Side-chain swaps in a minibinder against a putative pre-16S rRNA nuclease

The target is a putative pre-16S rRNA nuclease from Alphaproteobacteria.

Target sequence: MPICKLNHIKDAISGGQRLLGLDIGKKTIGLALSDKSLAIASPIKILWRSKFTPDIHSIFELVDQEEVGAMVLGWPANMDGSVGPRCDSVRDFAHAMMRIRDIPVVFQDERLSTQAVESAMVEADMTRAKRAQRRDALAAVWILQSALDRLHDDQITPSLPNR

Starting binder sequence: ESPFERLERRARERGFSPIERFLVLLDYFLERNEGRGDIEELLRVLREIFSDFSERFLRAMESVVRFFYENQ

All structures and binding effects described here are computed predictions, not measurements, and may be mistaken.

1. Swapping E20→Y and F22→I in binder helix 2 is predicted to be very harmful. In the starting design, which is the first reference, E20 lies against target S119 and A120, and F22 against target L138. The variant has no reliable placement on the target. A bulky ring at 20 or a shorter reach at 22 could be responsible, but the two are not separated.

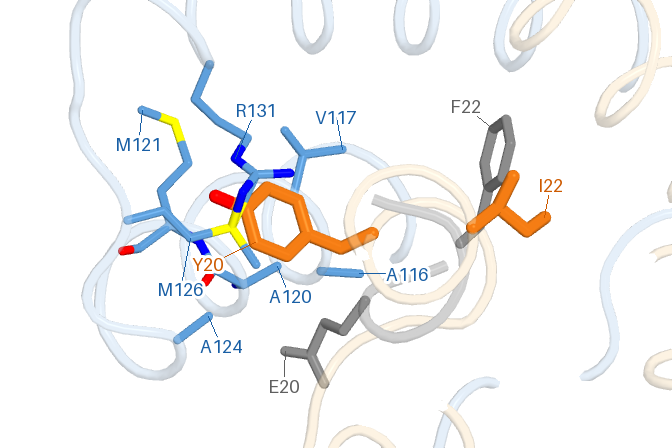
E20→Y and F22→I overlaid on the earlier pose near target A116, V117 and A120, with old side chains gray, new ones orange and target residues blue. Only one of the repeated predictions is pictured each time, with dashes for its possible hydrogen bonds; the text follows the consensus of the predictions, so the two can differ.

2. F57→Q, in binder helix 4, is predicted to do great harm. The phenylalanine rests against target W142 and Q145, and with glutamine the binding pose becomes uncertain. The starting design seems to depend on this ring contact.

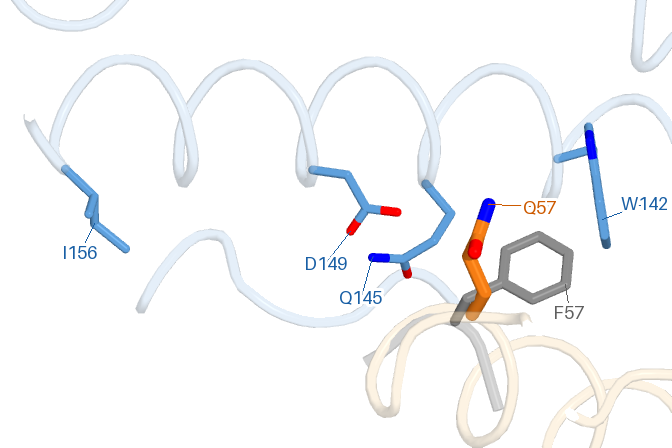
F57→Q beside target W142, Q145 and D149.

3. Together, I19→D, L30→E and R56→L are predicted to be severely harmful. Binder I19 covers target A116, V117, L138 and W142, L30 meets target R134, and R56 reaches target A39, I40 and H152. No dependable pose remains. Placing a carboxylate in the hydrophobic patch around I19 is a plausible cause, though any of the three swaps may contribute.

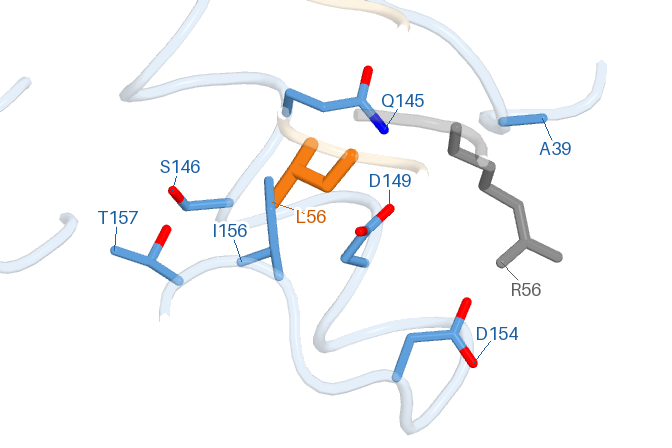
R56→L overlaid on the earlier pose near target A39, Q145 and D149.

4. For I19→A with F68→K, the prediction is strongly harmful. Alanine removes most of the side chain covering the target's hydrophobic patch, while lysine replaces a helix 4 ring that touches target Q133, R134 and A137. The complex cannot be placed with confidence, perhaps through lost packing or repulsion from R134.

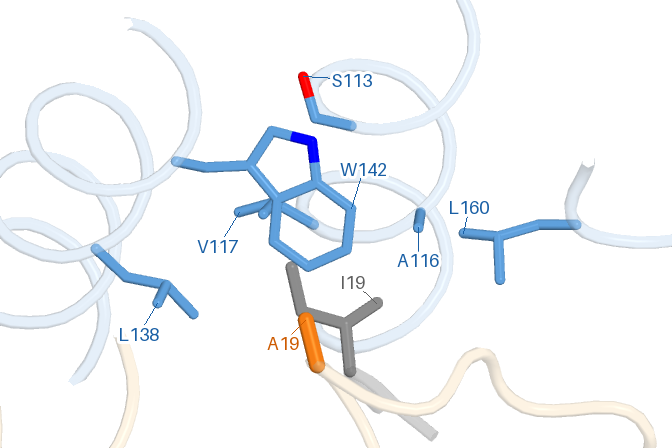
I19→A overlaid on the earlier pose among target A116, V117, L138 and W142.

5. D27→F, in binder helix 2, is predicted to be harmful. The aspartate forms a salt bridge with target R134, which phenylalanine cannot do, and the variant's pose is unresolved. In this setting the ring apparently fails to make up for the charge pair.

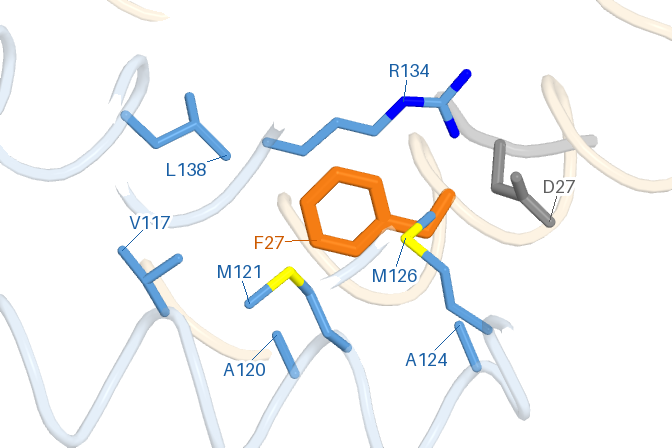
D27→F near target M121, R134 and L138.

6. The pair E31→K and A60→N is predicted to be very harmful. Binder E31 forms salt bridges with target K130 and R134, and A60 sits against target Q145. No convincing pose emerges. Lysine would face two like charges and asparagine may crowd the space that alanine fits, so either could explain the loss.

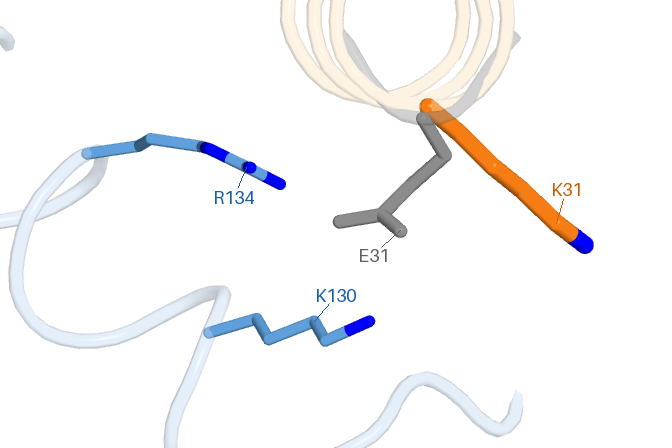
E31→K overlaid on the earlier pose beside target K130 and R134.

7. F16→Y with E20→K is predicted to be harmless, with no clear gain. In the loop before binder helix 2, tyrosine only grazes target E123, which phenylalanine rested against. K20 keeps the contact with target A120 and adds a salt bridge to E123, while binder I19 loses target A116. The changes may offset each other, and the reference stays.

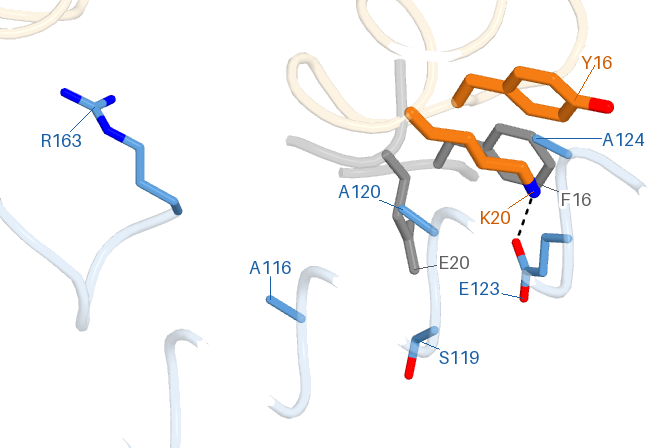
E20→K and F16→Y near target S119, A120 and E123.

8. Great harm is predicted for L26→R with M61→I. In the reference, binder L26 leans on target R134 and M61 on target L138, but the variant finds no trustworthy pose. Arginine may be repelled by R134, and the β-branched isoleucine may fit helix 4 poorly, but neither effect is isolated.

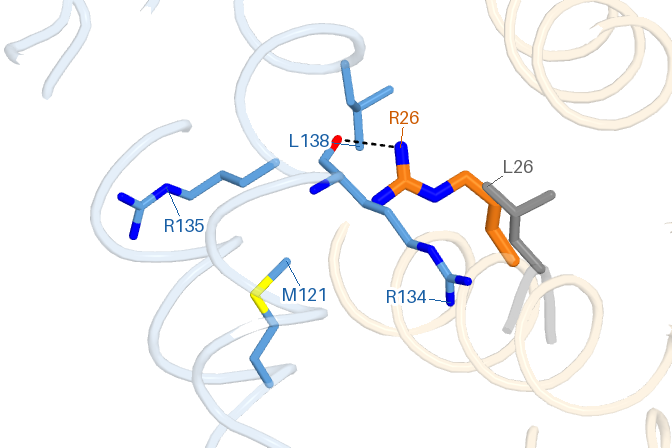
L26→R near target R134, R135 and L138.

9. L23→E with F68→L is predicted to be helpful. Binder E23 retains the leucine's contacts with target V117 and L138 but leaves A120, and L68 retains target R134 and A137 but leaves Q133. The pose shifts: binder E20 gains a hydrogen bond to target S113 and contact with V117, D27 reaches target M121, and I19 lets go of target A116 and V117. The benefit may come from this reseating as a whole. The variant becomes the reference.

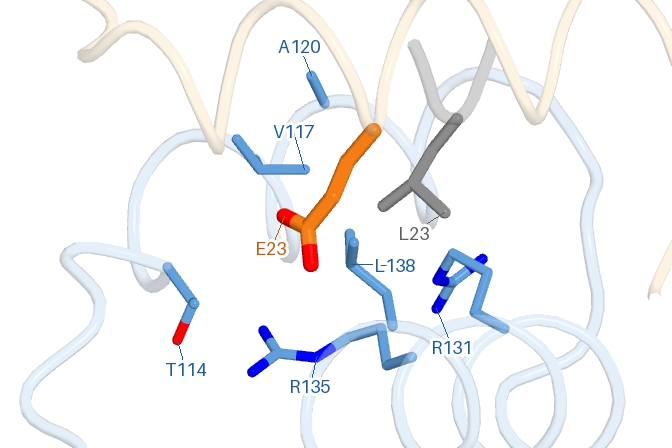
L23→E among target V117, R131, R135 and L138.

10. Combining L30→I and F67→N is predicted to be highly harmful. Binder L30 contacts target R134, while F67, late in helix 4, spans target P43, I44 and A137. The variant's placement is unreliable. Trading that broad nonpolar ring for a small amide seems the likelier cause, although the branching change at 30 cannot be excluded.

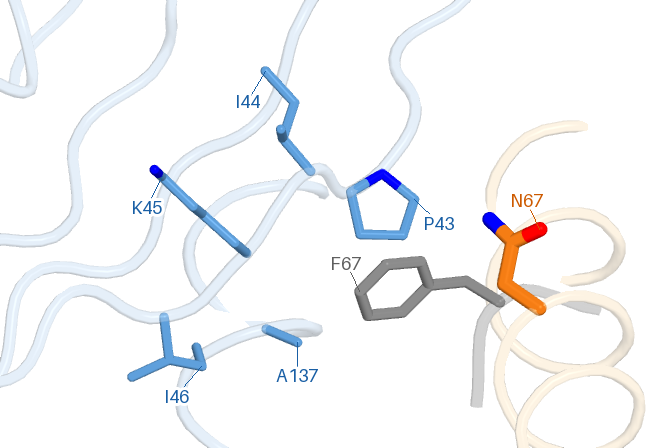
F67→N beside target P43, I44 and A137.

11. The swaps F16→L and E31→D are predicted to be helpful. Binder F16 has no lasting target contact in the shifted pose, whereas L16 reaches target A116. D31 keeps the salt bridge to target R134 but gives up M126. Binder E23 also gains target R135 and M61 gains target W142, while E20 loses its hydrogen bond to target S113. Better nonpolar packing may explain the gain, and both swaps enter the reference.

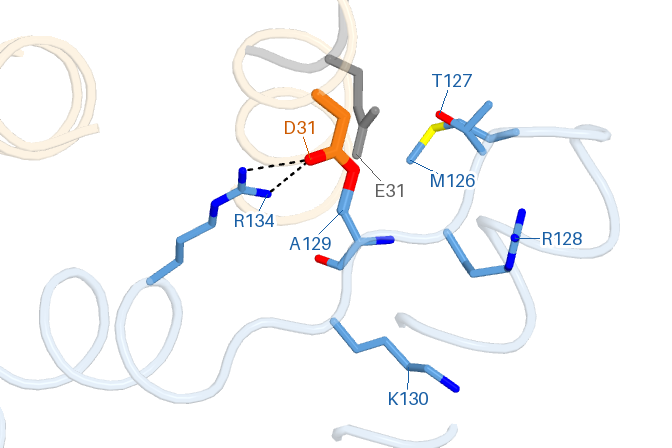
E31→D near target M126, K130 and R134.

12. L42→F with F57→Q is predicted to be harmless, leaving the design about level. Position 42, in binder helix 3, makes no persistent target contact with either side chain. Q57 holds target W142 but loses Q145, and binder S54 loses its hydrogen bond to target D149. The contrast with variant 2 suggests that the accumulated swaps, or F42, make the ring dispensable. Neither swap is kept.

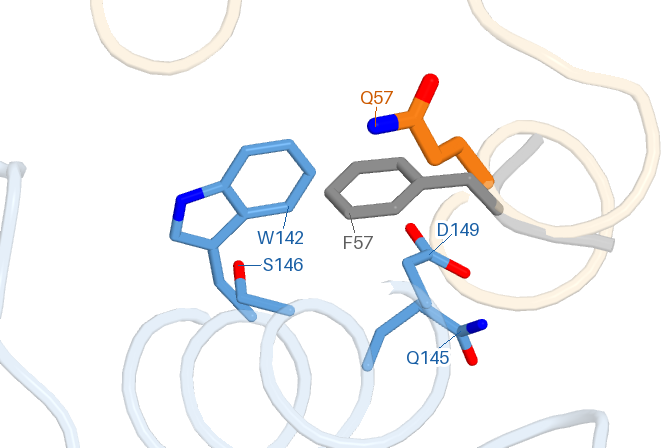
F57→Q near target W142, Q145 and D149.

13. The prediction for L30→E with F57→H is very harmful. The reference contacts, binder L30 with target R134 and F57 with target W142 and Q145, give way to an undefined pose. Since position 57 tolerates a polar residue in variant 12, suspicion falls on E30, despite its potential to pair with R134. Histidine could still be a poor fit.

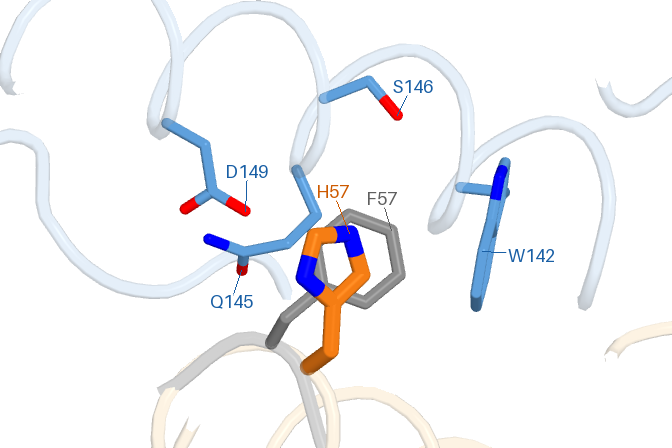
F57→H near target W142, Q145 and D149.

14. R14→N, in binder helix 1, is predicted to be harmful. In the reference, the arginine lies along target A120 and E123 and forms a salt bridge with the latter. Asparagine makes no sustained contact, and the pose moves. It is probably too short to span the gap.

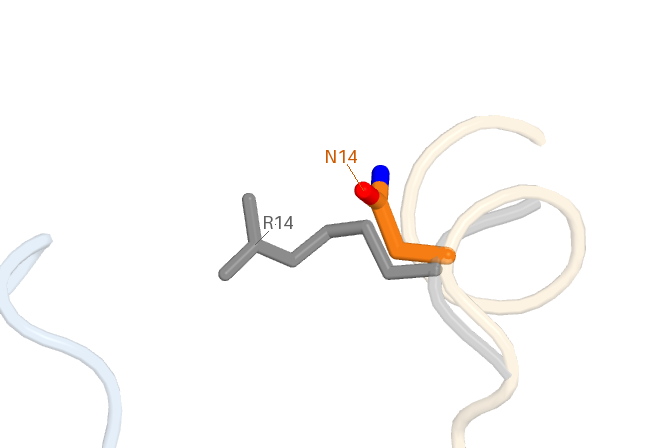
R14→N, with the old binder overlaid on the new pose and no target residue close enough to draw.

15. R14→Q, D27→F and F57→Q are jointly predicted to be helpful. Binder Q14, longer than asparagine, hydrogen-bonds to target E123, and binder R10 takes over the salt bridge. F27 gives up the aspartate's salt bridge but lies against target M121, R134 and R135, while binder D31 also loses its bridge to R134. Q57 keeps target W142 and replaces binder S54 as the hydrogen-bond partner of target D149. F27 and Q57 are each harmful in the starting design, so their value appears to depend on the surrounding residues and pose. All three pass into the reference, without individual credit.

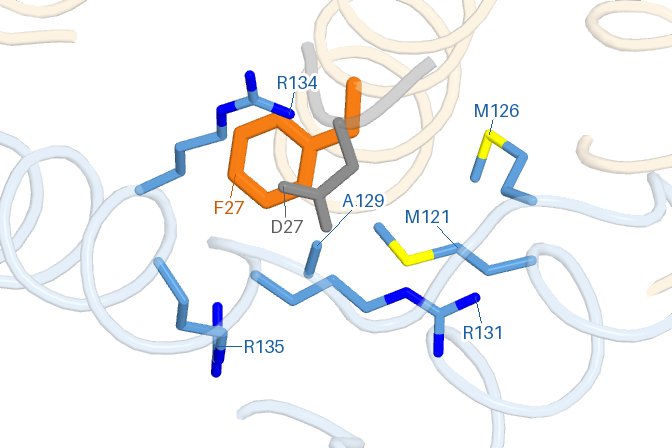
D27→F among target M121, R134 and R135.

16. F22→L with R56→L is predicted to be severely harmful. Binder L22 falls short of target L138, which the ring touched. L56 keeps only target I40, losing A39, H152 and the salt bridge to D149. Binder Q57 also parts from target W142. A few new contacts elsewhere apparently cannot offset the losses from two shortened side chains.

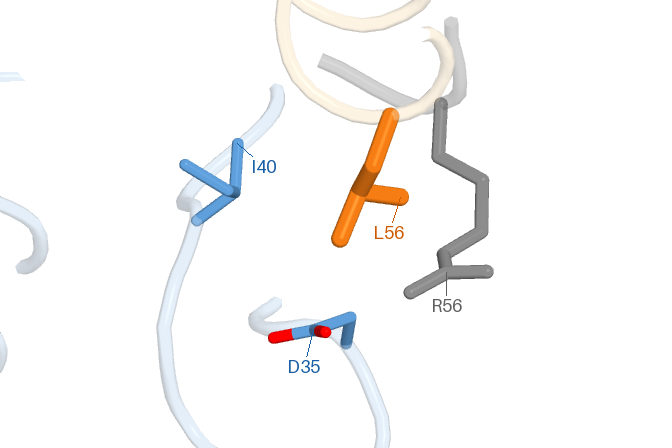
R56→L near target D35 and I40, with the old binder overlaid on the new pose.

17. On its own, M61→A is predicted to be very harmful. The helix 4 methionine touches target L138 and W142, and alanine reaches neither. Binder I19 and F53 pick up contacts with those residues, but the swap probably leaves a cavity.

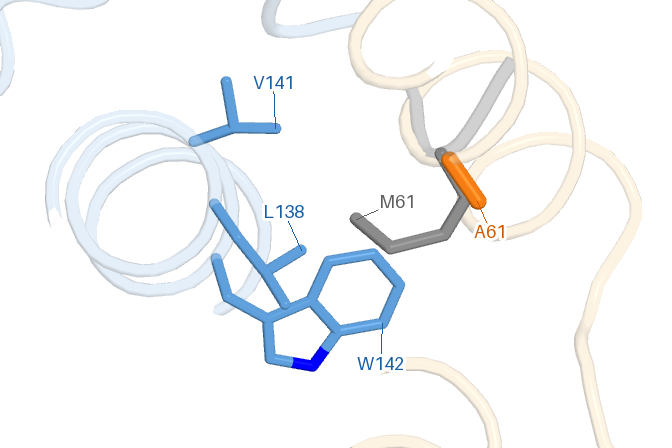
M61→A facing target L138, V141 and W142.

18. M61→L is predicted to be helpful. Leucine keeps target W142 while releasing L138, and binder F53 gains contact with W142. That gain also occurs with alanine, so it cannot explain the benefit alone. Leucine plausibly supplies the needed bulk with less flexibility than methionine. This variant becomes the reference.

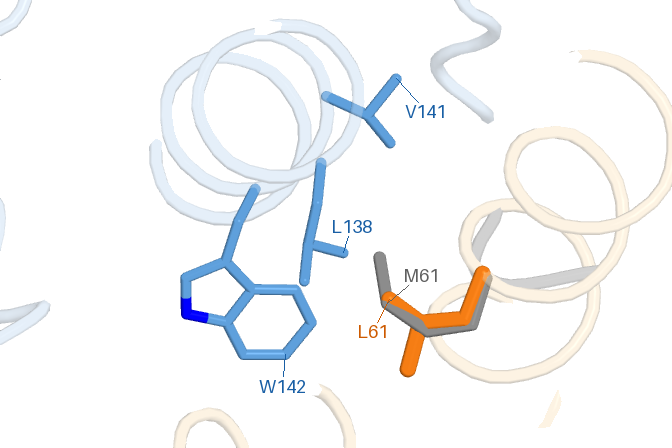
M61→L facing target L138, V141 and W142.

19. F53→I, in the loop before binder helix 4, is predicted to be strongly harmful. The ring's contact with target W142 disappears, and binder D31 loses a hydrogen bond to the backbone of target T127. Isoleucine presumably lacks the reach and flat face that suit the tryptophan.

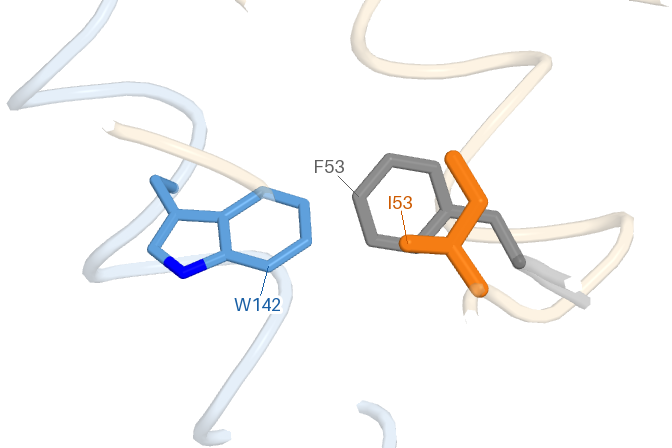
F53→I beside target W142.

The best design is variant 18, which carries R14→Q, F16→L, L23→E, D27→F, E31→D, F57→Q, M61→L and F68→L. It is predicted to be far better than the starting design, and its interface is modelled with confidence.

Final binder sequence: ESPFERLERRAREQGLSPIERFEVLLFYFLDRNEGRGDIEELLRVLREIFSDFSERQLRALESVVRFLYENQ

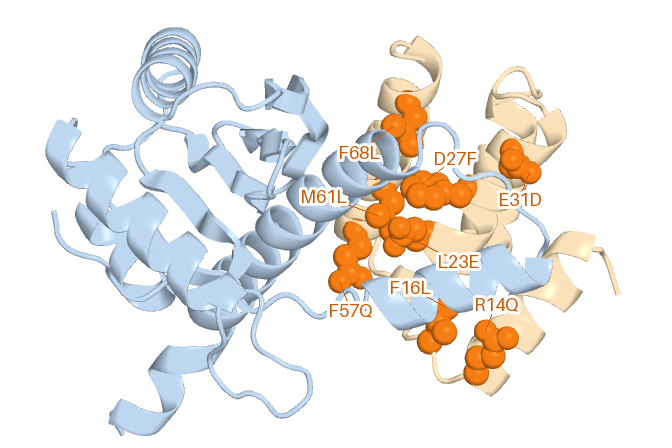
The final complex, with the target pale blue, the binder pale orange and side chains that differ from the start shown as orange spheres.

The predictions favor a binder that surrounds target W142 with I19, an aromatic residue at 53, Q57 and a leucine at 61. Nonpolar side chains extend this core: binder L16 meets target A116 and V117, V64 meets target P43, L138 and V141, and F67 covers target P43 to K45 and A137. Binder F27, L30 and L68 flank target R134, although the ring at 27, like the glutamine at 57, is favored only in the remodelled interface.

Around this core, the predictions favor polar groups with matching charge and reach. Binder R10 and Q14 engage target E123, E23 pairs with target R135, D31 hydrogen-bonds to target T127, and R56 and Q57 engage target D149.

The clearest swaps to avoid are alanine at binder position 61, isoleucine at 53 and asparagine at 14. Evidence from combined swaps, which is less certain, also argues against shrinking I19, F22, R56 or F67, replacing L30, or placing positive charge at 26, 31 or 68 near target R134.